# Swapping residues in a minibinder against a DUF4364 family protein

The starting design is a 65-residue minibinder that rests its second and third helices against a mostly helical patch of the target, a DUF4364 family protein. All structures and binding outcomes here come from computation, and none has been measured.

Target sequence: MFVNTPQQLAEKKLLLLYILNEIEGALTNSQITQFVLENDMMNYFMLQQFLAELKESGFVHEGEGGHIQLFSITEKGRNTLNYFINRIPQHQKLEINNLIAFKKESFLGGTEIKADYTQLKDATFAIKLMIIENNVPIVNLKLNVSSQQRAKEICENWRKDAVGIYGKIMEML

Starting design: MIKEIKRLLPYLSPELKKQMREFFGARYKKAYNTKDPKKREKRLKEIRDLFPPFLVELKLKAAEN

Co-folded model of the target and the binder:
């Protein structure tokens, strides 16, 4: 668990638990990495080691939703965090809370809209349209069209108003 | 993913490249030394799952240089 600076390593692992608890959702490894690294909390290699150790200890759960790995704090992790919460300086907690609040729309609370197309061997175009909410795809549509221009238009329309289009689909069903 | 990592390699310090080789090298060595095919495949999958977040690291370090 500890390598060269045991107190500093334990504090960083506790900080990682705090972040996961405050976000109140499941995150991909890339999302955790982006947040931690862009805020200079620890380096990539240390982060990955700590995530593995927290998972092994049962403090963090890694779900197997399809091909995307989602991480969340467990009840055991929350209990451990609460027992040690006062070891995190208050100013550091406030700083993290502010960073999470600033990022929440683009990170968890926002709807992620994806649209792309690829050309197939038969010269038709496969279109993939997605709405992703809190890292979970709630809409995943695959369409086939014969025109690149039509594929492009469909992707553009989706990016413009995917939620509205989805709503109309749900009304029809 | 591998294509994007290769594109970013020239922007990385020798020290980061060394850490990368040691970190992933050790994990690949452990996976290939695993005789149970089910356990070996699980370990290889765990390594593959480390690439998307590593790309985040590479992009951040490339922007700093």
């Amino acid at each position: 668990m500890f390598v060269n600076t045991p107190q500093q390593l334990a504090e960083k692992k506790l900080l990682l638990l705090y972040i996961l608890n405050e976000i109140e959702g499941a995150l991909t490894n890339s999302q955790i990495t982006q947040f931690v690294l862009e805020n200079d909390m620890m380096n990539y290699f240390m982060l990955q080691q700590f995530l593995a150790e927290l998972k092994e200890s049962g403090f963090v759960h890694e779900g197997e939703g399809g091909h995307i790995q989602l991480f969340s704090i467990t009840e055991k992790g929350r209990n451990t965090l609460n027992y040690f919460i006062n070891r995190i300086p208050q100013h550091q907690k406030l700083e993290i809370n502010n960073l999470i609040a600033f990022k929440k729309e683009s990170f968890l609370g926002g709807t992620e809209i994806k649209a792309d197309y690829t050309q197939l061997k038969d010269a038709t175009f496969a279109i993939k349209l997605m709405i992703i909410e809190n890292n979970v795809p709630i809409v995943n549509l695959k369409l086939n069209v014969s025109s690149q221009q039509r594929a492009k238009e469909i992707c553009e329309n989706w990016r413009k108003d995917a939620v509205g289009i989805y709503g109309k689909i749900m009304e029809m069903l | 993913m591998i294509k994007e990592i290769k594109r970013l390699l020239p922007y990385l310090s020798p020290e980061l490249k060394k850490q990368m080789r040691e970190f992933f090298g050790a994990r690949y060595k452990k996976a290939y030394n695993t005789k149970d095919p089910k356990k070996r495949e699980k370990r290889l999958k765990e390594i593959r799952d480390l690439f998307p977040p590593f790309l985040v690291e590479l992009k951040l370090k490339a922007a700093e240089n």

From binder helix 2, Leu16, Gln19 and Phe23 gather around target Phe45, with Phe23 also reaching target Tyr44 and Gln48. From helix 3, Leu50, Pro53, Phe54 and Glu57 all meet target Tyr44. On one flank, binder Asp49 touches target Gln69; on the other, binder Val56 and Leu60 lie along the target helix that carries Thr33 and Leu37.

## Round 1: Glu46Tyr/Pro53Asn

This pair is predicted to bind far more weakly than the start, which remains the working design. In helix 3, Glu46 has no lasting target contact, whereas Pro53 nestles against target Asn29, Thr33 and Tyr44. Trading its compact ring for a polar amide may spoil that fit, but the variant cannot be placed reliably and either swap could contribute.

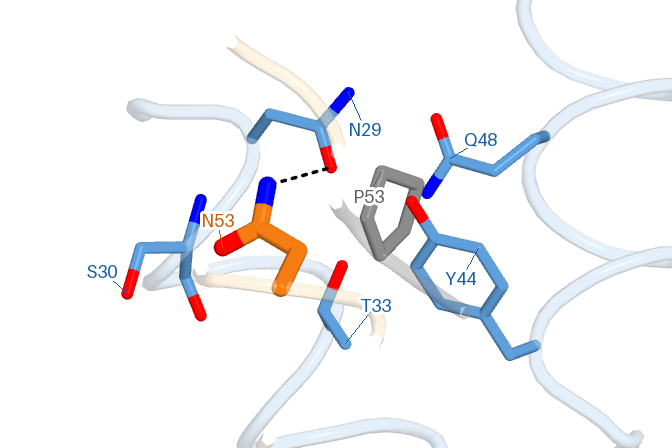
Pro53Asn near target Asn29, Thr33 and Tyr44, with the old side chain gray, the new one orange and target residues blue. These views use one predicted model apiece and draw its polar contacts as dashes; the text follows the consensus of the predictions, so the two can differ.

## Round 2: Phe24Leu/Lys45His

Together these swaps are predicted to destabilize the complex greatly. Beforehand, Phe24 in helix 2 only grazes target Tyr44, as Lys45 in helix 3 does target Gln69. Such faint contacts do not explain the loss, and the variant's own placement is uncertain.

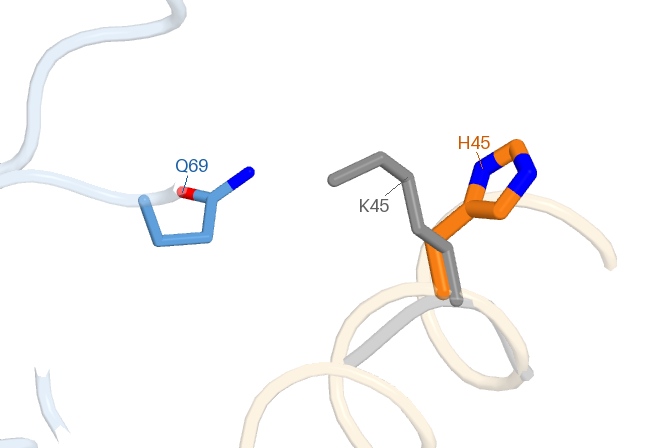
Lys45His beside target Gln69, overlaid on the earlier design's pose.

## Round 3: Leu16Ile/Phe24Ile

With isoleucine at both helix 2 positions, the design is predicted to bind much more weakly. Leu16 leans on target Phe45 and Phe24 skims target Tyr44, while the replacements have no dependable position. Isoleucine branches next to the backbone, which could disturb the helix at either site.

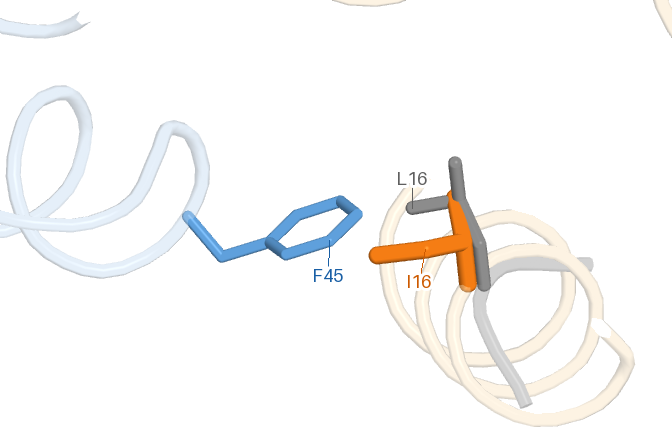
Leu16Ile beside target Phe45, overlaid on the earlier design's pose.

## Round 4: Phe54Met

This single swap is predicted to destabilize the complex severely. Phe54 in helix 3 presses against target Tyr44 and Phe45, and with methionine no convincing arrangement emerges. Since methionine is also hydrophobic, the site probably needs the broad, rigid shape of the ring.

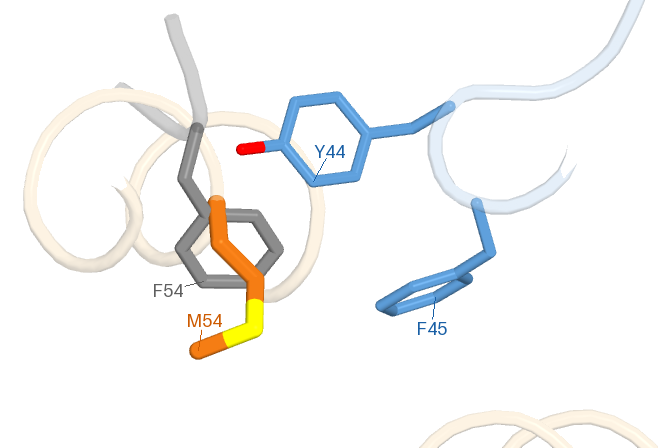
Phe54Met with target Tyr44 and Phe45.

## Round 5: Leu16Glu/Asn65Gln

This variant is predicted to bind more tightly and becomes the working design. Glu16 only brushes target Phe45, where leucine rested against it, and position 65 in the terminal loop has no steady partner before or after. Elsewhere, binder Met20 gains contact with target Phe45, and binder Leu60 with target Glu38. A small resettling of the interface may explain the gain, though neither swap can be credited alone.

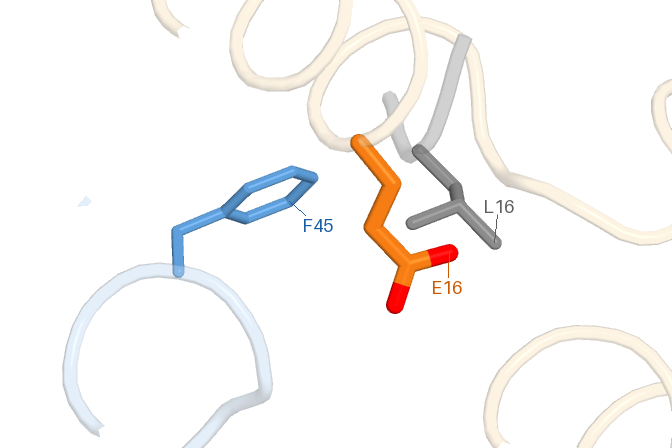
Leu16Glu next to target Phe45.

## Round 6: Arg27Gly/Phe54Ile

The double swap is predicted to bind far more weakly and is dropped. In the working design, Arg27 in helix 2 hydrogen-bonds to target Gln49, and Phe54 sits on target Tyr44 and Phe45. The new geometry is unresolved, but glycine lacks a hydrogen-bonding side chain and isoleucine lacks a ring, so both plausibly cost something.

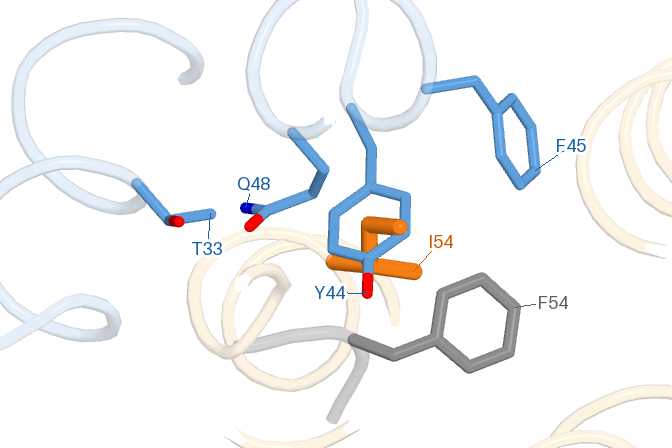
Phe54Ile near target Tyr44 and Phe45, superimposed on the earlier design's pose.

## Round 7: Gln19Arg

Arginine here is predicted to destabilize the complex sharply. Gln19 in helix 2 lies against target Phe45, and the variant has no trustworthy placement. A longer, positively charged side chain may be hard to accommodate beside this ring.

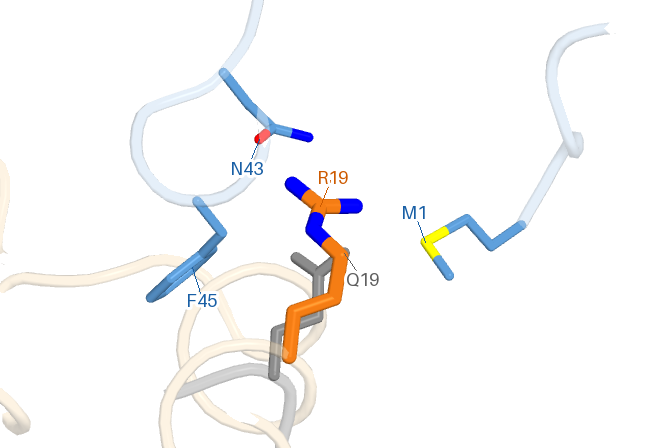
Gln19Arg near target Met1, Asn43 and Phe45, superimposed on the earlier design's pose.

## Round 8: Gln19Met/Asp49Asn

These swaps are predicted to stabilize the complex, and both are carried forward. Met19 keeps the contact with target Phe45 using a less polar side chain. In helix 3, Asn49 still touches target Gln69 but loses aspartate's hydrogen bond to it, while removing a negative charge close to target Glu62. Less repulsion, better nonpolar packing or both could account for the gain.

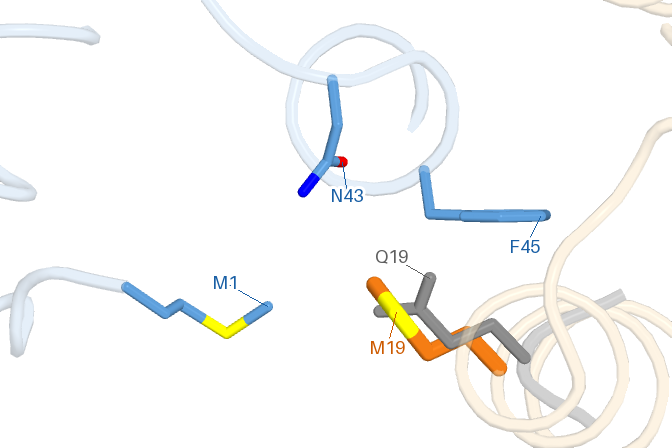
Gln19Met with target Met1, Asn43 and Phe45.

## Round 9: Met19Phe/Phe54Glu

The resulting design is predicted to bind much more weakly. Both original residues touch target Phe45, with Phe54 also meeting target Tyr44, and their replacements cannot be located with confidence. Putting a carboxylate against two aromatic rings is a likely penalty, although the bulkier residue at 19 may add to it.

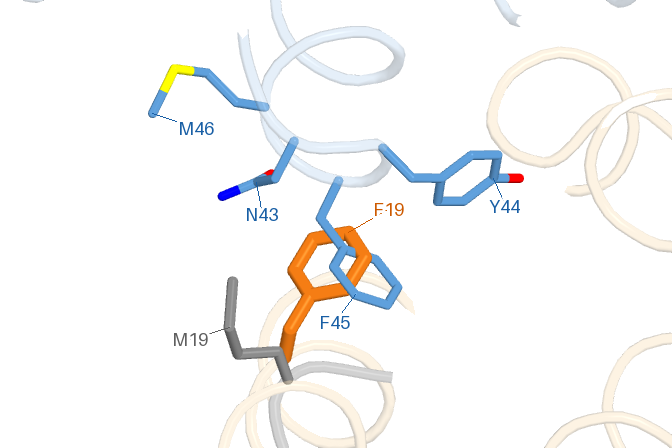
Met19Phe near target Asn43, Tyr44, Phe45 and Met46, overlaid on the earlier design's pose.

## Round 10: Phe23Asp/Leu60Lys

This combination is predicted to destabilize the complex heavily. Phe23 in helix 2 covers target Phe45 and Gln48, while Leu60 in helix 3 meets target Leu37 and Glu38. Each swap puts a charge where a hydrophobic side chain was, and with no reliable model of the bound variant, this round cannot separate their effects.

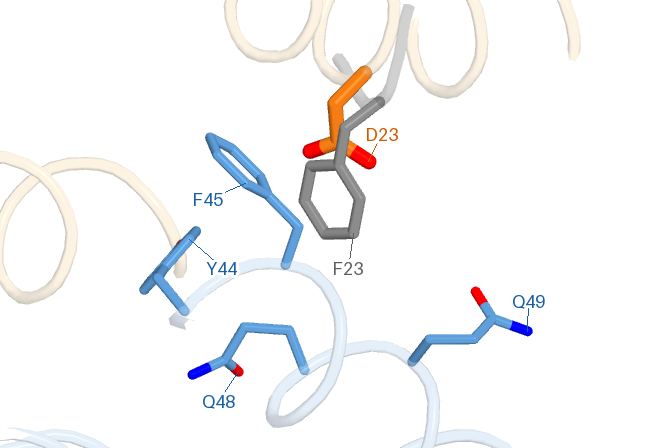
Phe23Asp near target Phe45 and Gln48, overlaid on the earlier design's pose.

## Round 11: Glu57Leu

With this one swap, the design is predicted to bind far more tightly, and Leu57 joins the working design. Old and new side chains both reach from helix 3 to target Leu37 and Tyr44. With the partners unchanged, the gain probably comes from chemistry: leucine matches these largely nonpolar neighbours and avoids the cost of stripping water from a charge.

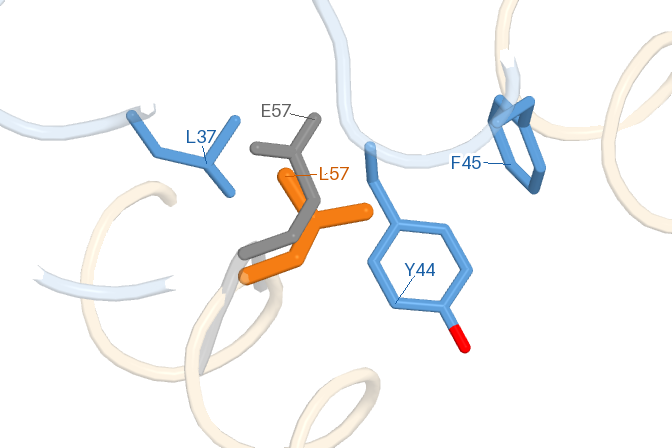
Glu57Leu with target Leu37, Tyr44 and Phe45.

## Round 12: Glu16Asp/Leu57Phe

The pair is predicted to bind about as tightly as the working design and is not adopted. Asp16, like glutamate, hardly reaches target Phe45. Phe57 retains target Leu37 and Tyr44 and adds Phe45, suggesting room for a larger hydrophobic group, though the pair yields no net benefit.

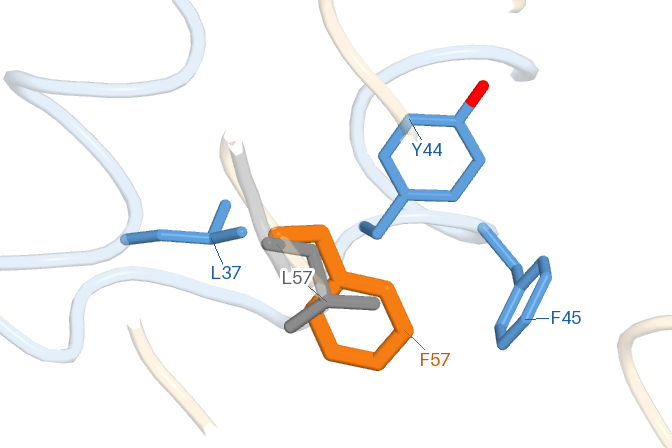
Leu57Phe among target Leu37, Tyr44 and Phe45.

## Round 13: Met19Gln/Leu57Met

Predicted stability is essentially unchanged, so the working design stands. Gln19 stays against target Phe45, and Met57 touches that ring as well as target Leu37 and Tyr44. Binder Phe23 regains target Tyr44, and binder Asn49 forms a hydrogen bond to target Gln69. Methionine at 19 appears dispensable here, although the swaps could be offsetting each other.

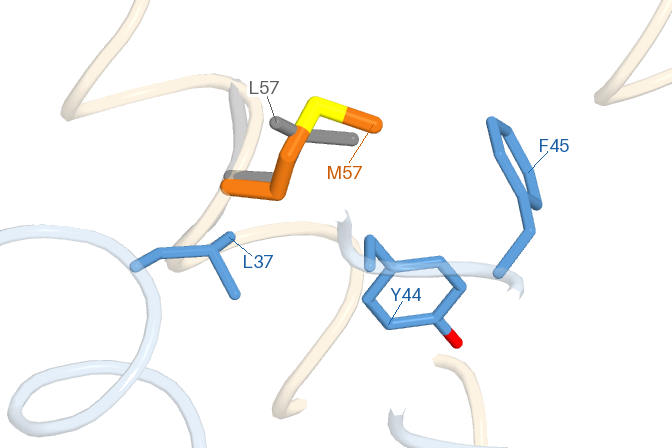
Leu57Met among target Leu37, Tyr44 and Phe45.

## Round 14: Met19Leu/Leu50Ile

These swaps are predicted to destabilize the complex greatly. Met19 contacts target Phe45, while Leu50 in helix 3 rests on target Gln48 and makes a backbone hydrogen bond to target Tyr44. Isoleucine's branching might disturb that bond, but the variant's position is uncertain and leucine at 19 could also be responsible.

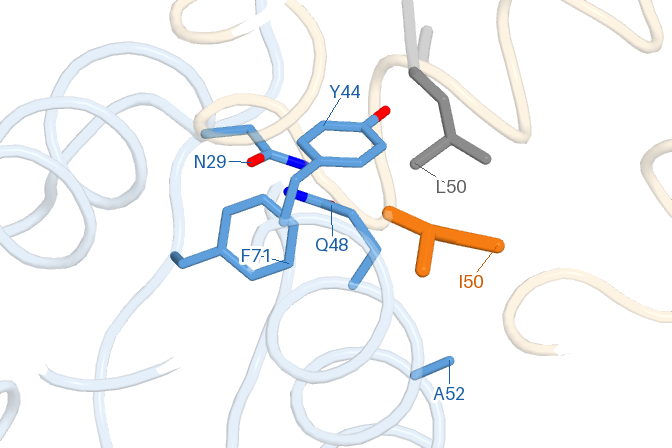
Leu50Ile near target Tyr44 and Gln48, superimposed on the earlier design's pose.

## Round 15: Leu60Lys

Lysine at 60 is predicted to leave binding about the same and is not kept. It lies against target Leu37 as leucine does, presumably through its hydrocarbon stem. This points to Phe23Asp as the likelier cause of the loss in round 10, although the working design has changed since then.

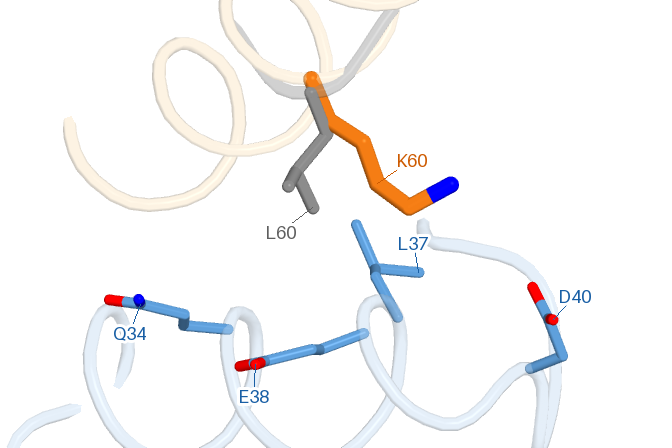
Leu60Lys with target Gln34, Leu37, Glu38 and Asp40.

## Round 16: Phe23Glu/Phe54Leu

This variant is predicted to bind far more weakly. Glu23 holds neither of phenylalanine's contacts with target Phe45 and Gln48, and Leu54 keeps target Tyr44 but loses Phe45. The hydrogen bond from binder Arg27 to target Gln49 also disappears. Uncovering target Phe45 from both helices probably explains much of the loss.

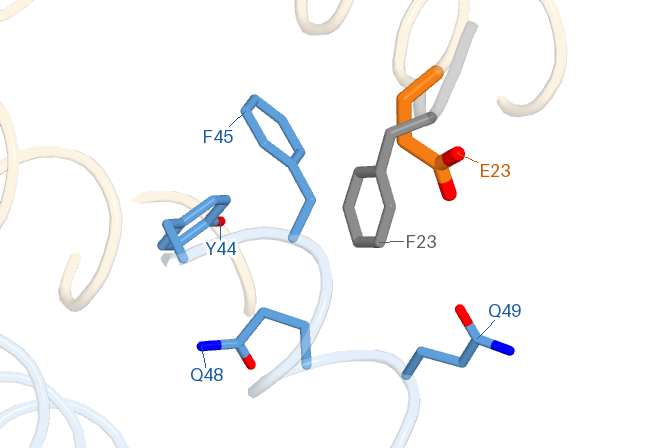
Phe23Glu with target Tyr44, Phe45, Gln48 and Gln49.

## Round 17: Arg48Glu

Reversing this charge is predicted neither to stabilize nor to destabilize the complex appreciably, and Arg48 stays. Neither side chain at this helix 3 position has a persistent target partner, which fits the indifference.

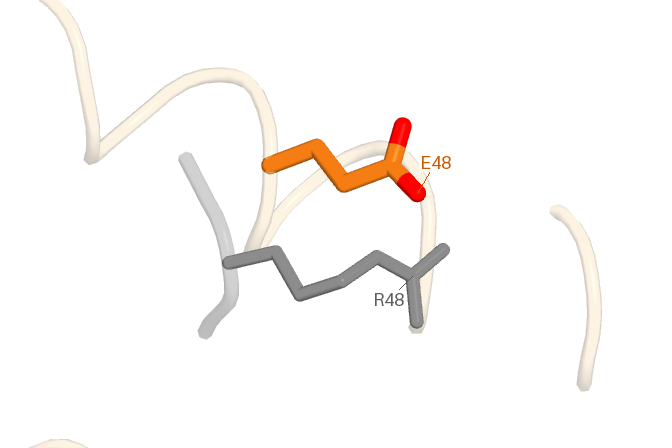
Arg48Glu, with no target residue near enough to draw.

## Round 18: Lys45Leu/Pro52Ile

With these helix 3 swaps, the design is predicted to bind more weakly, and neither is kept. Binder position 45 skims target Gly66 before and after. Pro52 grazes target Ser30, and isoleucine adds only a faint touch on target His67. These marginal contacts leave the loss unexplained.

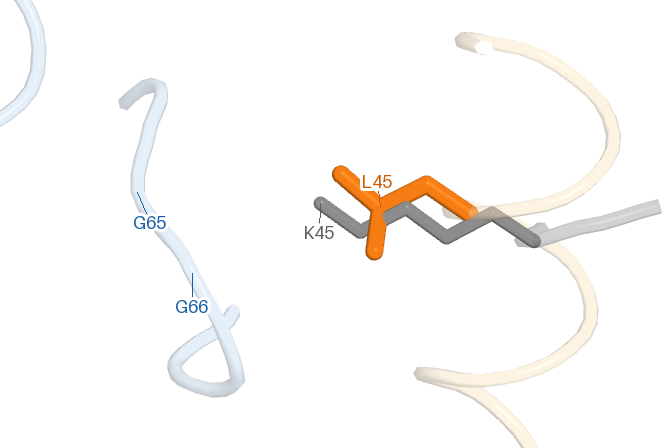
Lys45Leu beside target Gly65 and Gly66.

## The resulting design

The best design is the one reached in round 11, carrying Leu16Glu/Gln19Met/Asp49Asn/Glu57Leu/Asn65Gln. It is predicted to bind far more tightly than the start, and its interface is modelled with confidence.

Final design: MIKEIKRLLPYLSPEEKKMMREFFGARYKKAYNTKDPKKREKRLKEIRNLFPPFLVLLKLKAAEQ

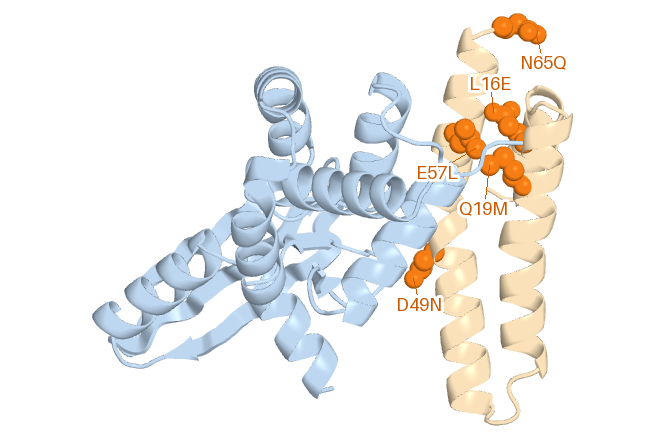
The whole final complex, with the target pale blue, the binder pale orange and side chains that differ from the start as orange spheres.

## What this target wants from a binder

The predictions favor a hydrophobic face covering target Tyr44, Phe45 and Leu37. The clearest preferences, each isolated by a single swap, are phenylalanine over methionine at binder position 54 and leucine over glutamate at 57. Phenylalanine and methionine also appear acceptable at 57. Paired swaps support keeping Phe23, while position 19 accommodates methionine or glutamine.

Around that core, the favored design retains binder Leu50 and Pro53 against target Tyr44, binder Arg27 bonded to target Gln49, and a neutral Asn49 in place of the acid near target Glu62, though none is tested alone. Binder Met20 and Val56 add packing but are never varied. Position 60 accepts leucine or lysine, and 48 accepts either charge.

The predictions argue against arginine at binder position 19, acidic side chains at 23, 54 or 57, and giving up the ring at 54, even for another hydrophobic residue.